Antibody Fv variants against a TonB C-terminal domain-containing protein

The target was a TonB C-terminal domain-containing protein from Verrucomicrobiota, and the sequence used may represent just one domain. The site lay along a helix with aromatic, aliphatic and charged side chains, together with nearby loops rich in serine, glycine and proline.

Target sequence: MVPHRAAEAVKSSGSPRNPSGAGEANASSSGSPSSGPSWYYALIRDRLYAAWDQPLHLAAQNLVAKVQIFVAKDGRISKPVLLGSSGNEEFDRTALAAADQVETVGEARPSDVPETVTVTFRMVR

Starting Fv: VH: QITLKESGPTLVKPTQTLTLTCTFSGFSLSTYVYGISWIRQPPGKALEWLASISIFDFKEYNPSLKSRLTVTKDTSKNQVVLTMTNMDPVDTATYYCARLTKDGFDYWGQGTLVTVSS VL: DIQMTQSPSSLSTSVGDRVTITCRASQDISKYVAWYQQKPGKAPKLLIYDATNLQSGVASRFSGSGSGTDFTFTISSLQPEDVATYFCQQRFDYVRTFGQGTKLEIK

All structures and binding effects here were computed, not measured at the bench. Binder residues are labelled VH or VL and numbered sequentially along each chain, not by an antibody scheme.

In the starting model, VH CDR1 covered target W39 and L43, VH CDR3 also met target W39, and VH CDR2 lay against target R45, D46, Y49 and A50. VL CDR1 and CDR3 reached target G36 to S38 and D112. Each design was made from the best one so far, called the baseline, and compared with it.

1. Carrying VH F58K, the Fv was predicted to be a far weaker binder than the baseline. This CDR2 phenylalanine had rested against target R45 and Y49, and the lysine variant could not be placed reliably. Lysine probably gave up useful ring packing while bringing a positive charge near the arginine.

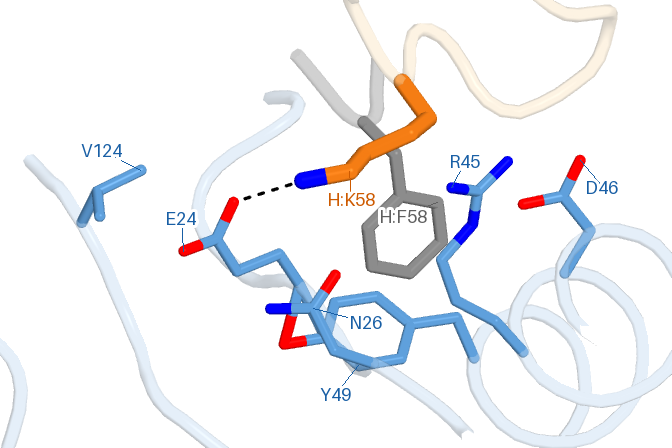
VH F58K is shown with the old side chain in gray, the new one in orange and target residues, including R45, D46 and Y49, in blue. Here and below, any dashes link polar atoms that lie close in one sampled model; only those that persist from model to model count as bonds in the text.

2. Put simply, VH E60Y made the modelled binder stick far less tightly. The CDR2 glutamate had formed a salt bridge with target R45, which a neutral tyrosine cannot do. No dependable pose emerged, so the lost charge pairing is a likely cause, though the added bulk may also have mattered.

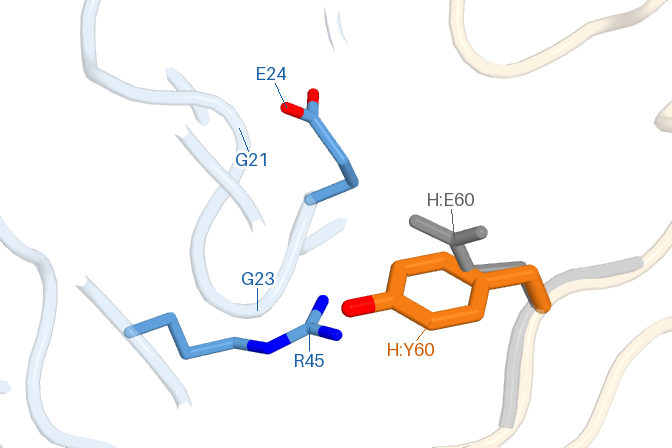
VH E60Y is laid onto the earlier pose beside target G21, G23, E24 and R45.

3. When VH F58Q was introduced, the prediction was much looser binding. The contacts of the CDR2 ring with target R45 and Y49 gave way to an uncertain placement. Because glutamine is uncharged, repulsion could not explain both this result and the lysine one, which pointed to loss of the broad hydrophobic ring.

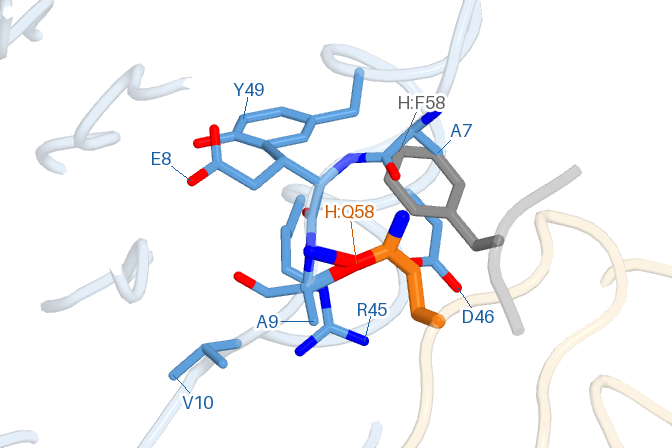
VH F58Q is shown with target residues including R45, D46 and Y49.

4. VL Y94T likely made the Fv a looser binder than the baseline, according to the calculations. The CDR3 tyrosine had only grazed target S38, and the threonine variant had no trustworthy pose. So slight a contact did not explain the loss, although the ring may have supported the binder's own loops.

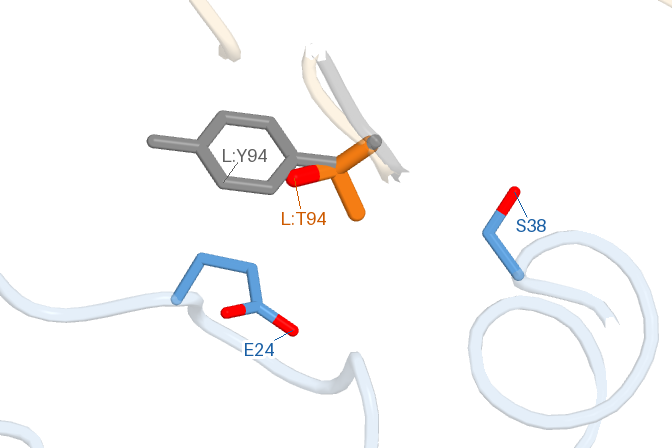
VL Y94T is laid onto the earlier pose near target E24 and S38.

5. With VH Y34V and VH I55N together, predicted engagement of the target waned. The CDR1 tyrosine had packed against target W39 and L43, while the CDR2 isoleucine had just brushed target D46. The new contacts could not be assigned. Valine may have been too short for that hydrophobic patch, but the two effects could not be separated, and the starting Fv remained the baseline.

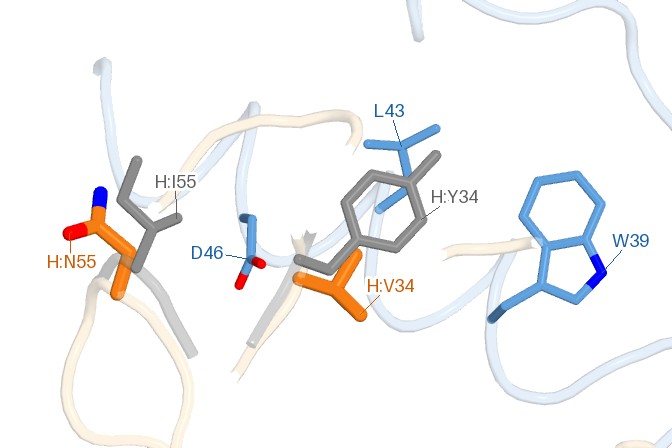
VH Y34V and VH I55N are shown with target W39, L43 and D46.

6. Carrying VL R91Y, the Fv was predicted to be a stronger binder than the baseline. The CDR3 arginine had skimmed target P37, S38 and W39. In a shifted pose, the tyrosine made only light contact with target W39. A neutral ring may have suited this uncharged patch better, though these contacts alone did not account for the gain. The replacement was carried forward.

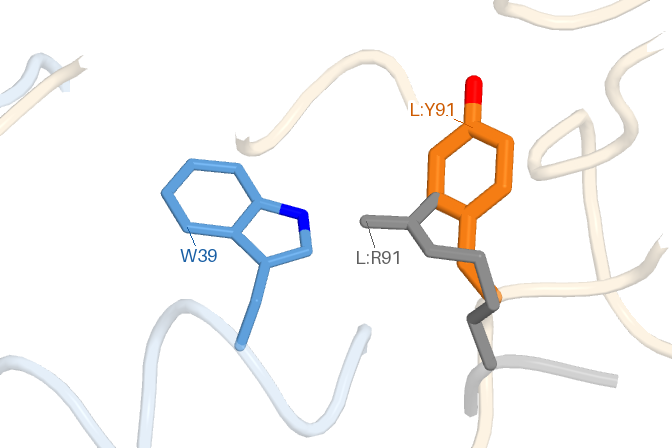
VL R91Y is shown beside target W39.

7. VH Y34K, put simply, made the binder stick much less tightly in the model. In the new baseline this CDR1 tyrosine lay against target L43, whereas the lysine variant found no convincing placement. A charged amine was probably a poor substitute for a ring beside that leucine.

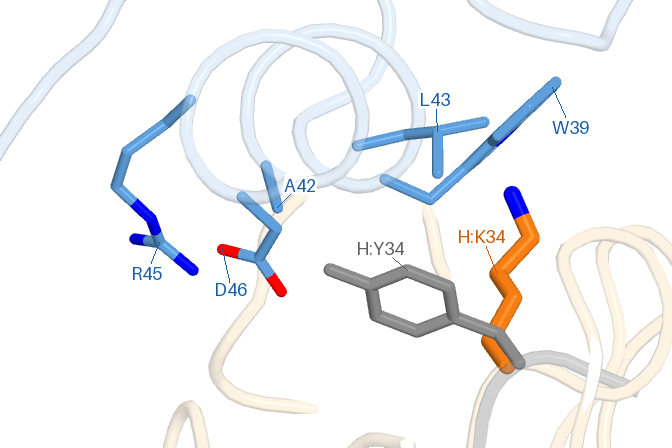
VH Y34K is laid onto the earlier pose with target residues including W39, A42 and L43.

8. When VH F56K was introduced, computed binding held about steady. The CDR2 phenylalanine had contacted target D46, R47 and A50, and lysine kept the packing on the aspartate and alanine. As the pose moved, VH Y34 reached target A42, VL F92 reached target S34, and VH K102 exchanged packing on target E107 for a salt bridge. These adjustments may have offset the missing ring. The baseline was unchanged.

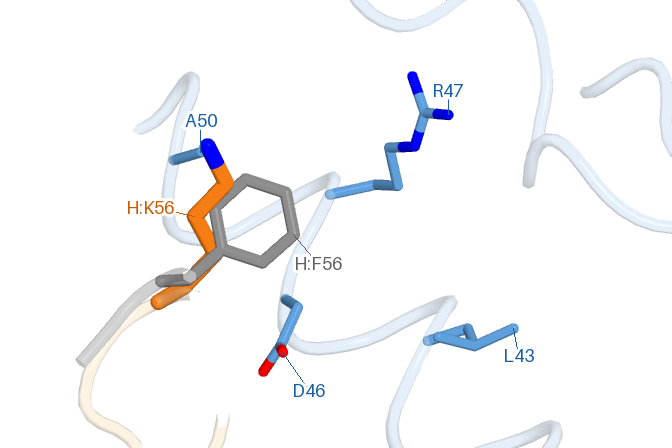
VH F56K is shown with target L43, D46, R47 and A50.

9. VH Y34V with VH F58L was expected to make the Fv a far looser binder than the baseline. The CDR1 tyrosine had covered target L43, and the CDR2 phenylalanine had covered target R45, D46 and Y49. The variant could not be positioned with confidence. Smaller aliphatic side chains apparently could not stand in for both rings at once, though neither replacement was tested alone.

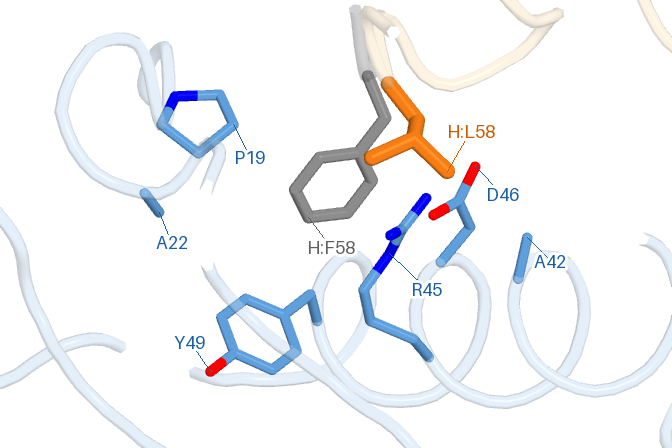
VH F58L is laid onto the earlier pose with target residues including R45, D46 and Y49.

10. With VH I55L and VL F92W, modelled engagement of the target intensified. The pose shifted, and the VH CDR2 leucine brushed target D46, where isoleucine had made no consistent contact. In VL CDR3, tryptophan kept the phenylalanine's packing on target G36 and P37 and its backbone hydrogen bonding to target S38, and also reached target S35. The larger ring plausibly covered this loop better, but the gain belonged to the pair, and both were carried forward.

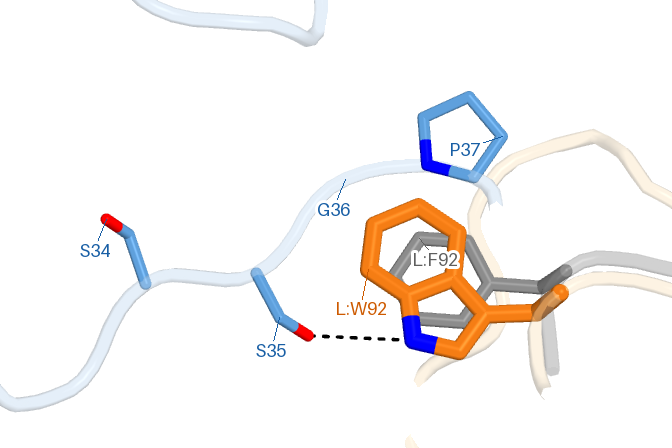
VL F92W is shown with target S34, S35, G36 and P37.

11. Carrying VH F56T, the Fv was predicted to bind about as well as the baseline. Phenylalanine had lain against target D46 and A50, while threonine packed against the aspartate and hydrogen-bonded to it. In the altered pose, VH T31 left target G106, and VH K102 again traded packing on target E107 for a salt bridge. This CDR2 position seemed not to need a ring, though the baseline kept it.

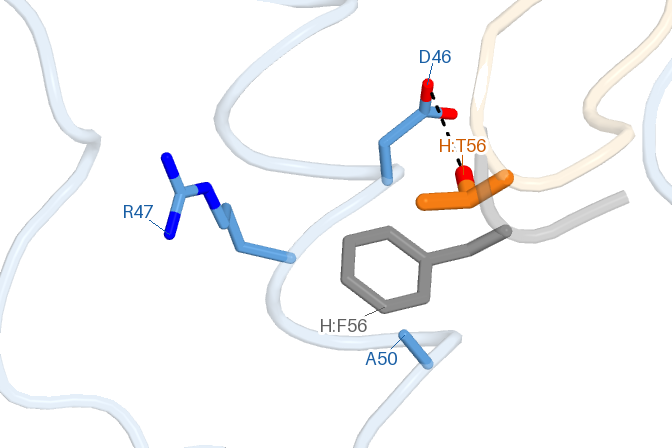
VH F56T is shown with target D46, R47 and A50.

12. Put simply, VL S30H left the modelled binder sticking much as before. The CDR1 serine's hydrogen bond to target D112 became a glancing contact with histidine, while a shift in pose gave VH F56 a backbone hydrogen bond to target D46. The serine's bond appeared dispensable or readily offset, and the baseline stood.

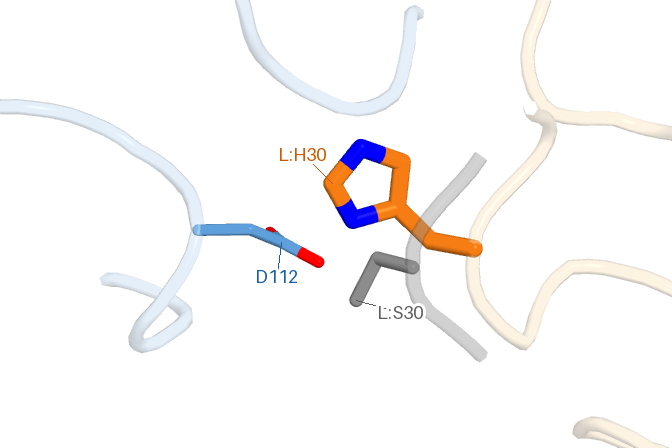
VL S30H is shown beside target D112.

13. When VH K102I and VL Y94Q were introduced, the prediction was far looser binding. In VH CDR3, isoleucine kept the lysine's contacts with target W39 and E107 and added target H4. In VL CDR3, glutamine grazed target S38 as tyrosine had. The pose moved so that VL Y91 packed against target W39, but VH T31 lost its packing on target G106 and E107, and VH Y34 left target L43. Those CDR1 losses, or the missing positive charge near target E107, may have contributed. So may removal of the VL Y94 ring, which had been costly in design 4.

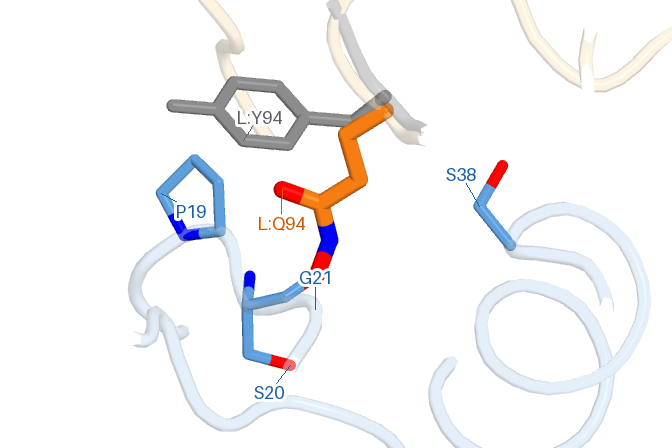
VL Y94Q is shown with target P19, S20, G21 and S38, with the old binder laid onto the new pose.

14. VH S54A was predicted to make the Fv a far tighter binder than the baseline. The CDR2 serine had hydrogen-bonded to target D46, whereas alanine simply packed against it. The pose shifted, and the backbone at VH L55, F56 and F58 gained hydrogen bonds to that aspartate. Removing the hydroxyl probably let the carboxylate settle among the loop's backbone amides. This apparently outweighed the loss of VH K102 packing on target E107, the VL S30 bond to target D112 and part of the VL W92 hydrogen bonding to target S38. The alanine was carried forward.

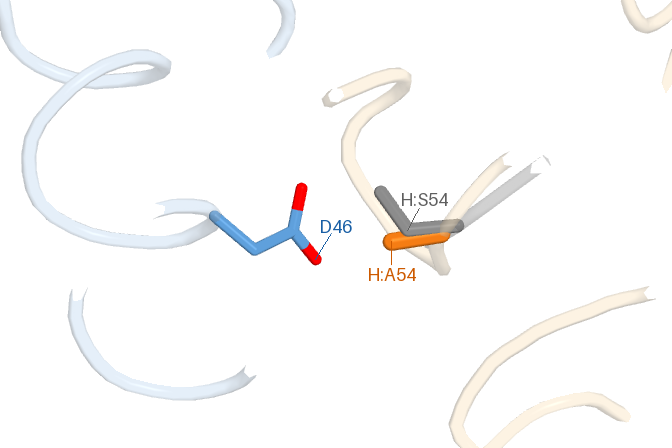
VH S54A is shown beside target D46.

15. With VH F56R and VH F58Y, computed engagement of the target waned sharply. The arginine kept its position's backbone bond to target D46 and packing on target D46 and A50. It added a salt bridge to the aspartate, but sat near the like charge of target R47. The tyrosine packed on target A42 and R45, giving up the phenylalanine's contacts with target A22, D46 and Y49, backbone bond included. In the shifted pose, VH L55 gained packing on the helix while VH T31 lost target G106 and E107. Charge repulsion or a poorly accommodated hydroxyl could have disturbed CDR2, and neither replacement was kept.

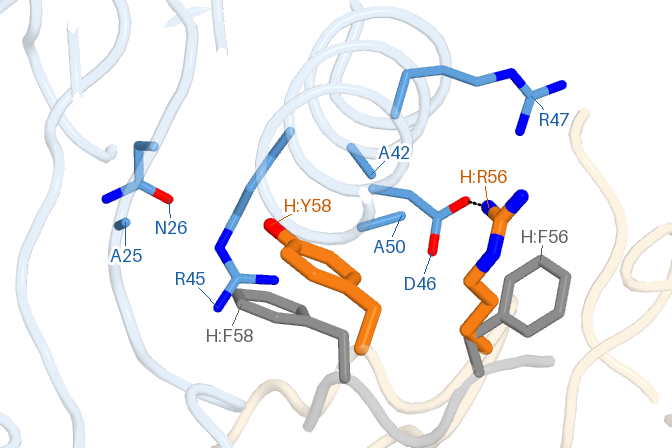
VH F56R and VH F58Y are shown with target residues including A42, R45, D46 and R47, with the old binder laid onto the new pose.

The best overall was design 14, which carried VH S54A, VH I55L, VL R91Y and VL F92W. It was predicted to bind far better than the starting Fv, with a confidently modelled interface.

Final Fv: VH: QITLKESGPTLVKPTQTLTLTCTFSGFSLSTYVYGISWIRQPPGKALEWLASIALFDFKEYNPSLKSRLTVTKDTSKNQVVLTMTNMDPVDTATYYCARLTKDGFDYWGQGTLVTVSS VL: DIQMTQSPSSLSTSVGDRVTITCRASQDISKYVAWYQQKPGKAPKLLIYDATNLQSGVASRFSGSGSGTDFTFTISSLQPEDVATYFCQQYWDYVRTFGQGTKLEIK

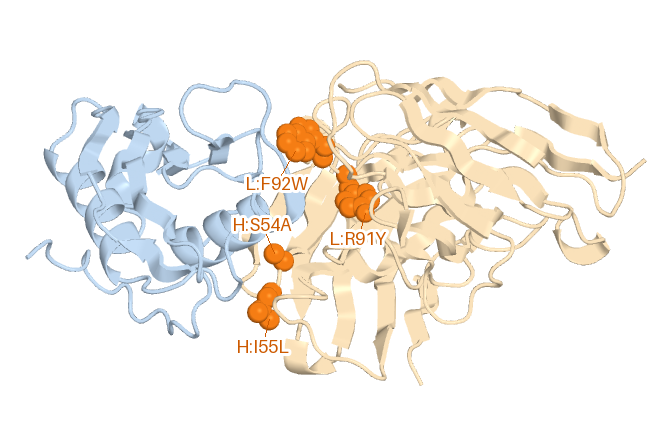
The final complex is shown with the target in pale blue, the binder in pale orange and side chains that differ from the start as orange spheres.

The predictions favored a VH CDR2 whose backbone, from VH L55 to F58, cradled target D46, with a small nonpolar alanine at VH 54. Around it they favored phenylalanine at VH 58 against target R45 and Y49, an acidic VH 60 paired with target R45, and tyrosine at VH 34 over target W39, A42 and L43. In VL CDR3, the preference was for aromatics at 91, 92 and 94, although the tryptophan over target G36 and P37 was tested only alongside VH I55L.

VH 56 tolerated lysine or threonine, and VL 30 tolerated histidine. The predictions argued against lysine or glutamine at VH 58, lysine at VH 34, removing the VH E60 salt bridge, and keeping a hydroxyl at VH 54, even though it hydrogen-bonded to the target.